Reading an antibody interface on SepF, substitution by substitution

The antibody fragment in this post covers a patch of SepF, a bacterial cell division protein, made up of one face of a helix, the loop leading into it and a neighboring strand. The patch mixes hydrophobic side chains, charged groups and exposed backbone. Nothing here is measured: the structures and the effects on binding are all computed predictions.

The target sequence: MSLFNKKNNEPVSDIGFDALKFFRVSDSSKIYEYAEEIMHRVPIVINLSDCLITEANEVLLFLTGVLYACDGEIVKIQDKIYLMAQKSDLNGPTLKRFISEYSSKK

The starting antibody: VH: EVQLVQSGAEVKKPGESLKISCKGSGYTFTSYYIGWVRQMPGKGLEWMGIIDPDRGKTRYSPSFQGQVTISADKSITTAYLQWSSLKASDTAMYYCARIDTSDEGTTFHWGQGTLVTVSS VL: DIVMTQTPLSSPVTLGQPASISCRSSQSFSFPPLRTFFYWLQQRPGQPPRLLIYEVSKRASGVPDRFSGSGAGTDFTLKISRVEAEDVGVYYCMQTLQAPFTFGGGTKVEIK

Computed backbone of the complex, before any changes:
Amino acid sequence: MSLFNKKNNEPVSDIGFDALKFFRVSDSSKIYEYAEEIMHRVPIVINLSDCLITEANEVLLFLTGVLYACDGEIVKIQDKIYLMAQKSDLNGPTLKRFISEYSSKK
Amino acid sequence: EVQLVQSGAEVKKPGESLKISCKGSGYTFTSYYIGWVRQMPGKGLEWMGIIDPDRGKTRYSPSFQGQVTISADKSITTAYLQWSSLKASDTAMYYCARIDTSDEGTTFHWGQGTLVTVSS
Amino acid sequence: DIVMTQTPLSSPVTLGQPASISCRSSQSFSFPPLRTFFYWLQQRPGQPPRLLIYEVSKRASGVPDRFSGSGAGTDFTLKISRVEAEDVGVYYCMQTLQAPFTFGGGTKVEIK
Repeated sequence: MSLFNKKNNEPVSDIGFDALKFFRVSDSSKIYEYAEEIMHRVPIVINLSDCLITEANEVLLFLTGVLYACDGEIVKIQDKIYLMAQKSDLNGPTLKRFISEYSSKK
Repeated sequence: EVQLVQSGAEVKKPGESLKISCKGSGYTFTSYYIGWVRQMPGKGLEWMGIIDPDRGKTRYSPSFQGQVTISADKSITTAYLQWSSLKASDTAMYYCARIDTSDEGTTFHWGQGTLVTVSS
Repeated sequence: DIVMTQTPLSSPVTLGQPASISCRSSQSFSFPPLRTFFYWLQQRPGQPPRLLIYEVSKRASGVPDRFSGSGAGTDFTLKISRVEAEDVGVYYCMQTLQAPFTFGGGTKVEIK
């Protein structure tokens, strides 16, 4: 067996692409639902395009507090669209690929 | 060229109503928020609130909630700030600003200001 | 509310010499995307505010390269490498991370 447990190992320690959850947010009413996902090592993509900027920023500020507590990180993918996950998952191949494919930067 | 042109200076008495305007041009008006900022004589800047002109949705600073009304008429690309009953303490310069968000960051374009003087 | 504390209150500067303005925020901008919500404004005498620096360190269009912004976390700095007469005015830091949006108290730059 080679390594890693290999490619097929499907990294049990690396998340699959289908583990990402996507939320289109219109207000802060479900903010604790997003926090629960982060705390349970579920990477989330938050789309704040439907929020007034002040509500969008309230969501961001709260969730970055959760990320701080969970040793997580936030990445801006596009205007008003953010990926939030624990640092270990962001350094993994799945989320690096997601960022590479979906970020509008360069 | 993006421009925000505000209505002219106003001299009013306490208790009078007032509506000042901020007309946007050179861009798609409904695509950007408009914020209002107060600067009392000799003082710094205070954010009053913002409006999404497309949806009519507003958010006020708590200090100004119930004290002013922010509105917009997208058919004439104009945002408004209005008082139902002015106080002498409303004497200030008022600025509108367009809030530009993008993948590259958030920037601002400012109007020239409207001086409001409220005195007996 | 996020409190933005500027120092100094007044900065008299000899023409051609550097100036440095500090802003301290009561809320950390430790995550890189949050830097989007920190700005420097310039207000020349008798004029409206003008965006000078956005995203902590990016110069707005038409801003000379003698202006630079830096900082991380809670501590931010605006520097003018060589003050010119046209740089006279009041400088404000500003945040849009949390409503109400707030400004620093201002730093008056003037030629001595």

Numbering runs sequentially along each chain. Heavy-chain and light-chain residues belong to the antibody, and each mutant is compared with the baseline, the best design up to that point.

Heavy-chain I50→V shortens a side chain that rests against target L52. Should the antibody carry it, affinity is predicted to fall, so isoleucine stays. The mutant has no reliable modelled placement on SepF, which leaves looser packing as only a possible cause.

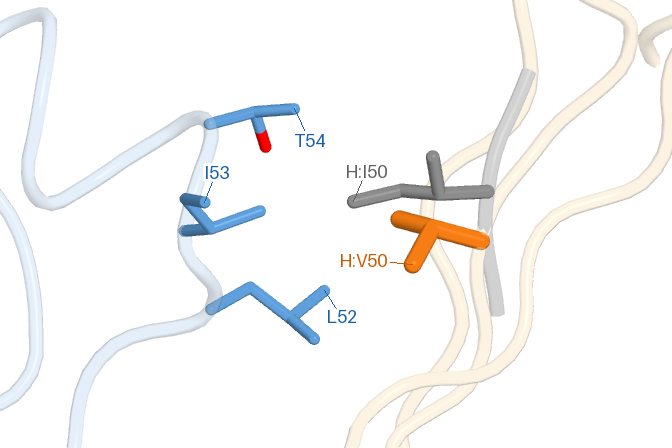
Heavy-chain I50→V beside target L52, I53 and T54, with the old side chain gray, the new one orange and target residues blue. Each close-up shows one of several predicted models, with close polar atoms joined by dashes; the description keeps to bonds found in a majority of the models.

Light-chain L97→D puts an acid where leucine grazes target N57 and L61. The predicted effect is strongly unfavorable, and the substitution is dropped. No dependable structure emerges, but stripping water from a charge beside hydrophobic L61 could be costly.

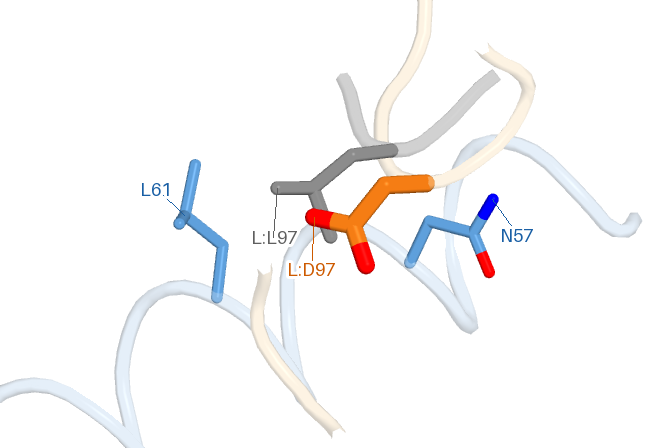
Light-chain L97→D, overlaid on the earlier pose, near target N57 and L61.

Heavy-chain S102→R replaces a serine whose backbone hydrogen-bonds to target K76. Following the substitution, predicted binding is about the same, and serine stays. Arginine only brushes target D79, apparently gaining little from their opposite charges.

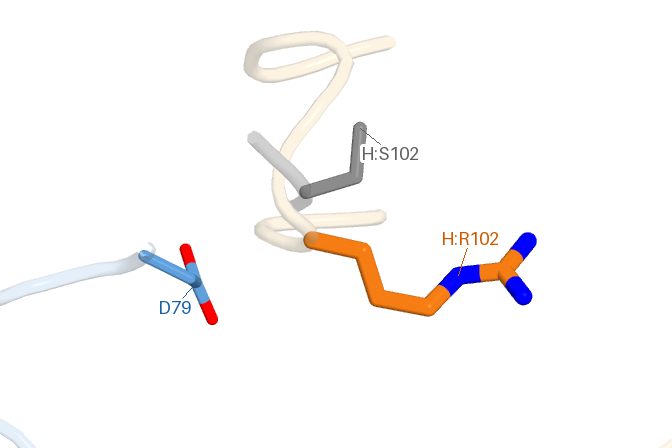
Heavy-chain S102→R near target D79.

Heavy-chain Y33→Q changes a tyrosine that hydrogen-bonds to the backbone of target C51 and I53 and lies against L52 and I53. This mutant shows a large gain in predicted affinity and becomes the baseline. Glutamine keeps both hydrogen bonds and the L52 contact, while heavy-chain R55 gains contacts with target S49 and D50 and heavy-chain K57 loses its salt bridge to target E55. A slim, flexible amide may satisfy this backbone with less crowding than a ring.

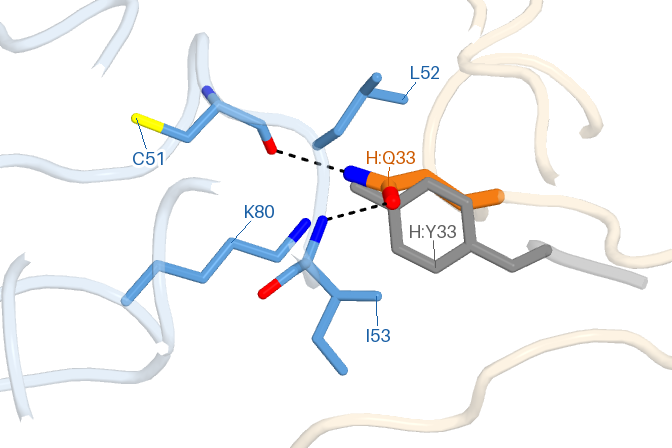
Heavy-chain Y33→Q with target C51, L52, I53 and K80.

Heavy-chain R55→D reverses a charge that pairs with target D50 but also sits near positive target R24. Relative to the baseline, the modelled association hardly changes, so the mutant is set aside. Aspartate makes no lasting contact; perhaps the lost attraction and relieved repulsion cancel.

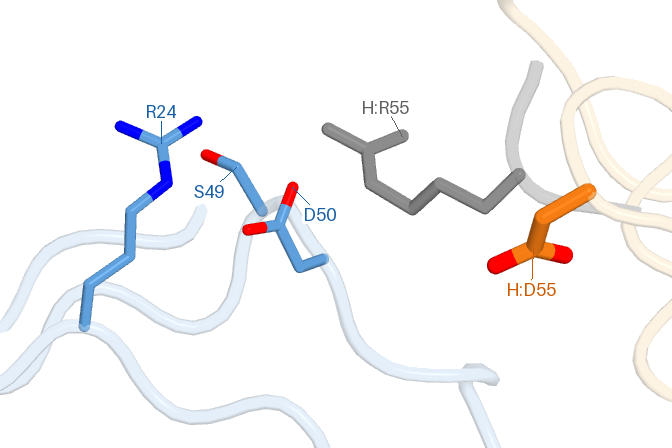
Heavy-chain R55→D with target R24, S49 and D50.

The next mutant combines heavy-chain R55→D and E104→D with light-chain F101→W. The arginine pairs with target D50, the glutamate skims K106, and the phenylalanine lies against I53 and T54. What the trio does to predicted binding is strengthen it, and all three enter the baseline. Neither aspartate holds a contact, while tryptophan covers the same target pair as before. Its broader ring may fit the start of the helix better, though this mutant cannot assign the credit.

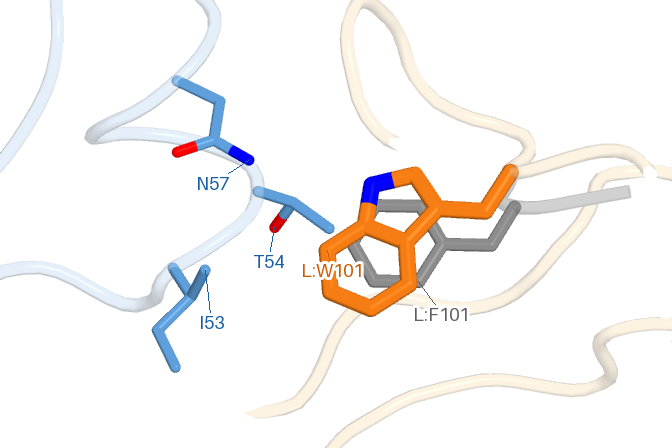
Light-chain F101→W with target I53, T54 and N57.

Heavy-chain D52→S removes a charge at the fringe of target L52. With serine there, affinity is expected to hold steady, and aspartate stays. The contact remains faint, suggesting that little depends on it.

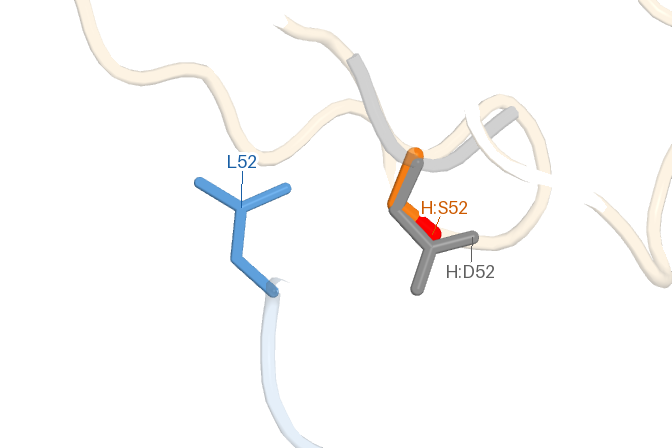
Heavy-chain D52→S beside target L52.

Heavy-chain S102→N revisits the serine, whose backbone now bonds to target K76 and D79. The computed effect is neutral, leaving the baseline in place. Asparagine retains the K76 bond, as might be expected of a contact made through the backbone.

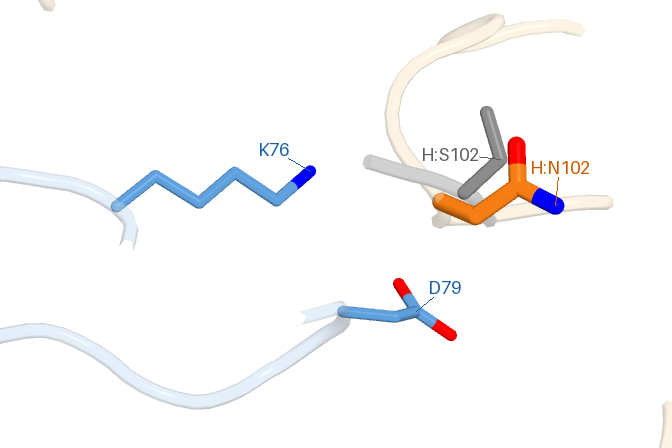
Heavy-chain S102→N with target K76 and D79.

Heavy-chain S31→K arrives with light-chain P32→K and F37→L. The serine grazes target K80, the proline has no stable partner, and the phenylalanine leans on target N57. After these substitutions, predicted binding is essentially unaltered, and none is kept. Leucine just reaches N57, and both lysines lack lasting contacts, probably leaving their charges in water.

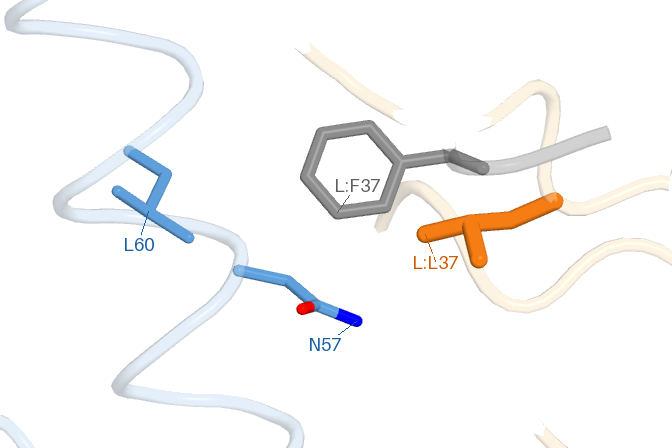
Light-chain F37→L with target N57 and L60.

Heavy-chain D104→E restores glutamate at a position with no regular target contact. The mutant shows no real change in predicted affinity, so aspartate stays. Glutamate finds no partner either. Since heavy-chain R55→D is also neutral alone, light-chain W101 is the likeliest source of the earlier trio's gain.

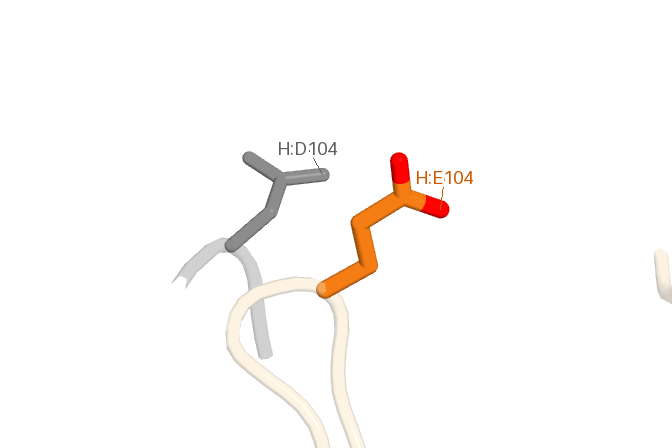
Heavy-chain D104→E, with no target residue close enough to draw.

Heavy-chain G105→I adds a branched side chain where glycine skims target K76. Compared with the baseline, the modelled association is about the same, and glycine stays. Isoleucine makes no persistent contact, so its bulk seems to go unused.

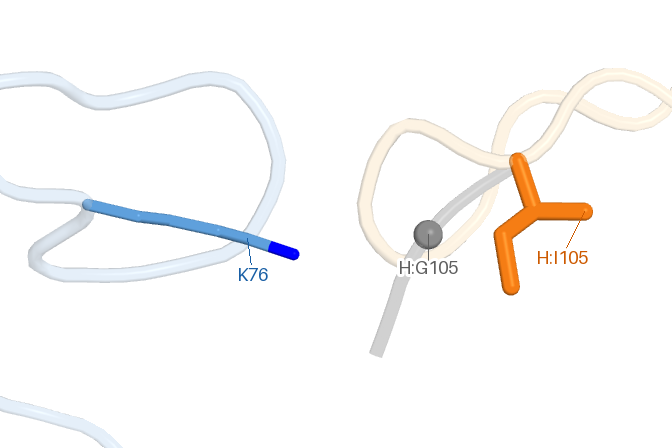
Heavy-chain G105→I near target K76.

Light-chain P33→W replaces a proline resting on target T64 and I74. What this does to predicted binding is strengthen it, and the mutant becomes the baseline. Tryptophan spans target T64, L67 and Y68 on the helix and G72, E73 and I74 on the strand, while light-chain P32 settles against target Y68. Wider coverage may help, as may freeing the loop from a rigid proline.

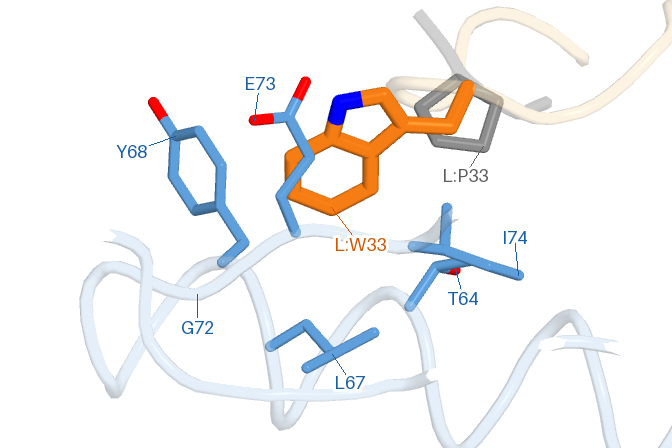
Light-chain P33→W with target T64, L67, Y68 and G72 to I74.

Light-chain W33→L shrinks the side chain bridging that helix and strand. Should the antibody carry leucine, affinity is predicted to hold steady, and tryptophan stays. Leucine still meets target T64, L67, Y68 and E73, suggesting that a large ring is dispensable.

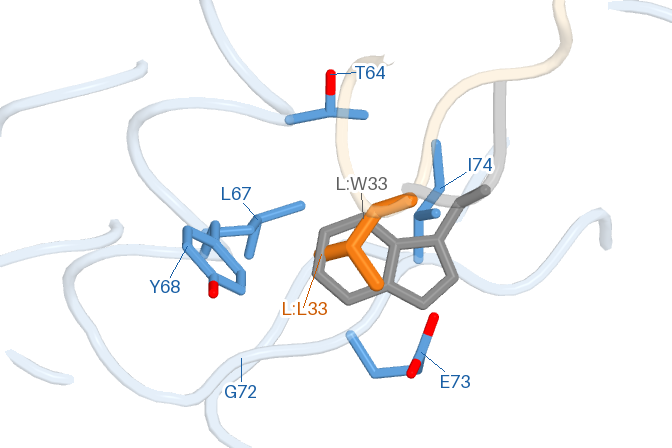
Light-chain W33→L with target T64, L67, Y68 and G72 to I74.

Heavy-chain D55→E and R59→N come with light-chain L97→F. The aspartate grazes target D50, the arginine forms salt bridges with E55 and E58, and the leucine sits against L61. The predicted effect is unfavorable, and all three are dropped. Glutamate has no lasting partner, asparagine hydrogen-bonds to target T54, and phenylalanine only brushes N57. The lost salt bridges are a plausible cause, though no substitution is isolated.

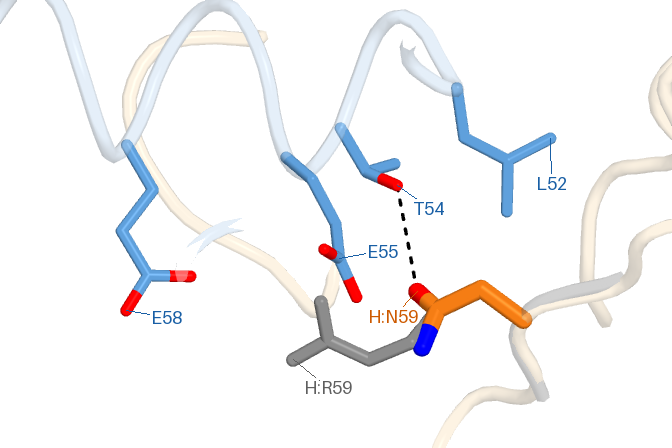
Heavy-chain R59→N with target L52, T54, E55 and E58.

Light-chain F37→L, now alone, removes the ring lying against target N57. Following the substitution, computed binding is about the same, and phenylalanine stays. Leucine makes only a glancing contact with N57, so close packing here appears optional.

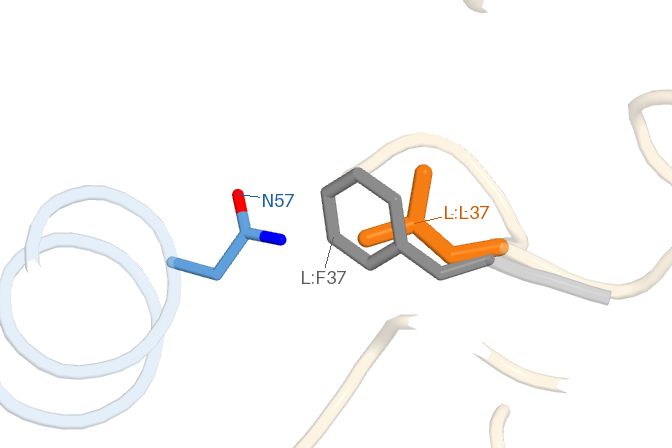
Light-chain F37→L beside target N57.

Light-chain W33→Q puts an amide in place of the ring spanning the target's helix and strand. This mutant shows little change in predicted affinity and is not adopted. Glutamine hydrogen-bonds to the backbone of target G72 and I74 and lies along E73 and I74, while the backbone of light-chain A99 gains a bond to target E58. Polar contacts may compensate for the lost packing.

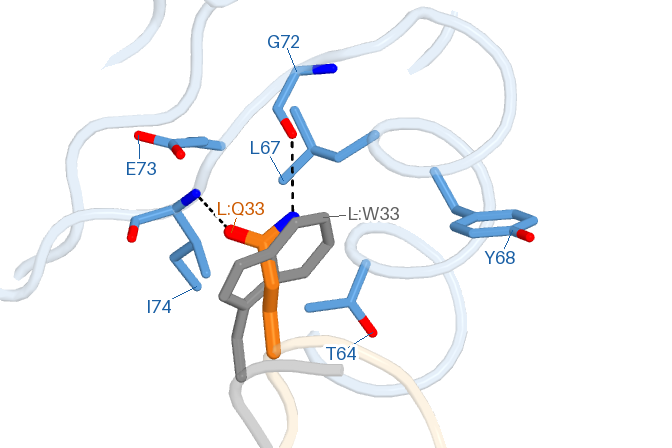
Light-chain W33→Q with target T64, L67, Y68 and G72 to I74.

Heavy-chain D103→I joins light-chain L97→I and A99→K. The aspartate forms a salt bridge with target K76 near like-charged D79, the leucine touches L61, and the alanine sits against T54. Relative to the baseline, the predicted association is much weaker, and the mutant is discarded. With no trustworthy placement, contacts cannot explain why. A lost salt bridge, crowding by lysine and altered branching beside L61 are all possibilities.

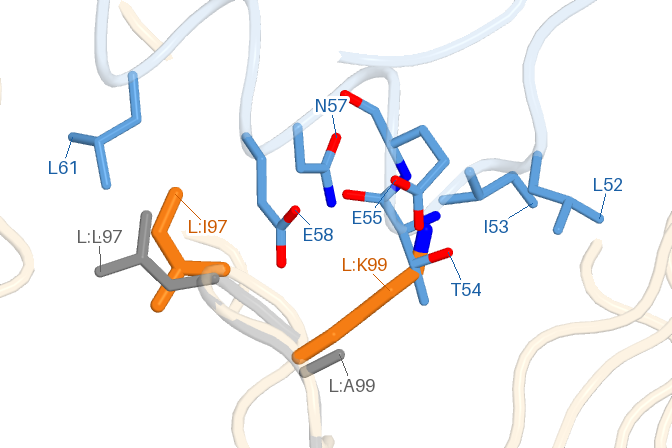
Light-chain A99→K and L97→I, overlaid on the earlier pose, near target T54, N57, E58 and L61.

Heavy-chain I50→V returns with light-chain F37→M and L97→W. The isoleucine contacts target L52 and I53, the phenylalanine N57, and the leucine L61. What they do to predicted binding is leave it about as it is, so none is kept. Valine retains L52, methionine and tryptophan skim N57, and heavy-chain R59 gains contact with target T54. Valine's earlier penalty seems to depend on its surroundings.

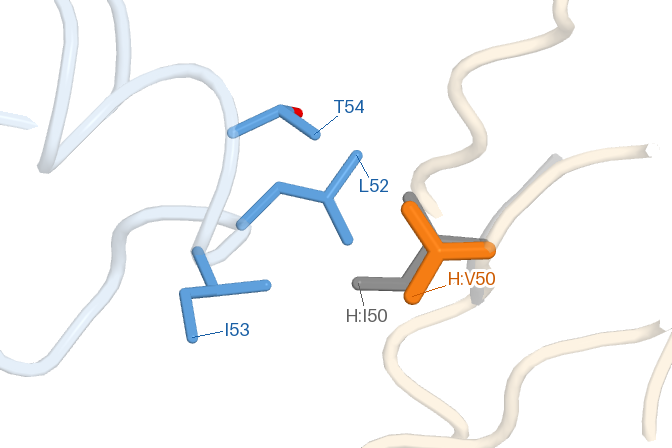
Heavy-chain I50→V with target L52, I53 and T54.

The best design overall carries heavy-chain Y33→Q, R55→D and E104→D with light-chain P33→W and F101→W. Its interface is confidently modelled, and its predicted binding is far better than the starting antibody's.

Its sequence: VH: EVQLVQSGAEVKKPGESLKISCKGSGYTFTSYQIGWVRQMPGKGLEWMGIIDPDDGKTRYSPSFQGQVTISADKSITTAYLQWSSLKASDTAMYYCARIDTSDDGTTFHWGQGTLVTVSS VL: DIVMTQTPLSSPVTLGQPASISCRSSQSFSFPWLRTFFYWLQQRPGQPPRLLIYEVSKRASGVPDRFSGSGAGTDFTLKISRVEAEDVGVYYCMQTLQAPWTFGGGTKVEIK

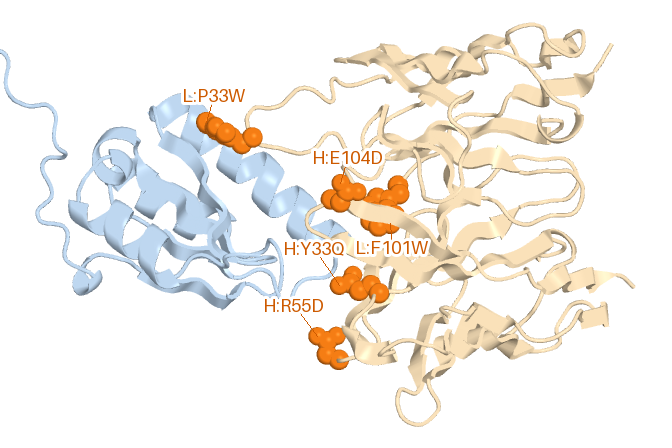
The final complex, with SepF pale blue, the antibody pale orange and side chains that differ from the start as orange spheres.

Against SepF, the predictions favor a close fit around target C51 to T54. Heavy-chain Q33 supplies a slender hydrogen-bonding side chain for the backbone, with hydrophobic support from heavy-chain I50 and, probably, the broad ring of light-chain W101. Where helix meets strand, light-chain position 33 does better with tryptophan than proline, and leucine or glutamine serves about as well as tryptophan.

The predictions also favor keeping positive heavy-chain R59 opposite target E55 and E58, acidic heavy-chain D103 near target K76, and small light-chain A99 against target T54, although that evidence comes from combined substitutions. Light-chain position 97 is best kept hydrophobic, with aspartate the clearest thing to avoid. Extra bulk at heavy-chain positions 102 and 105 brings no predicted benefit.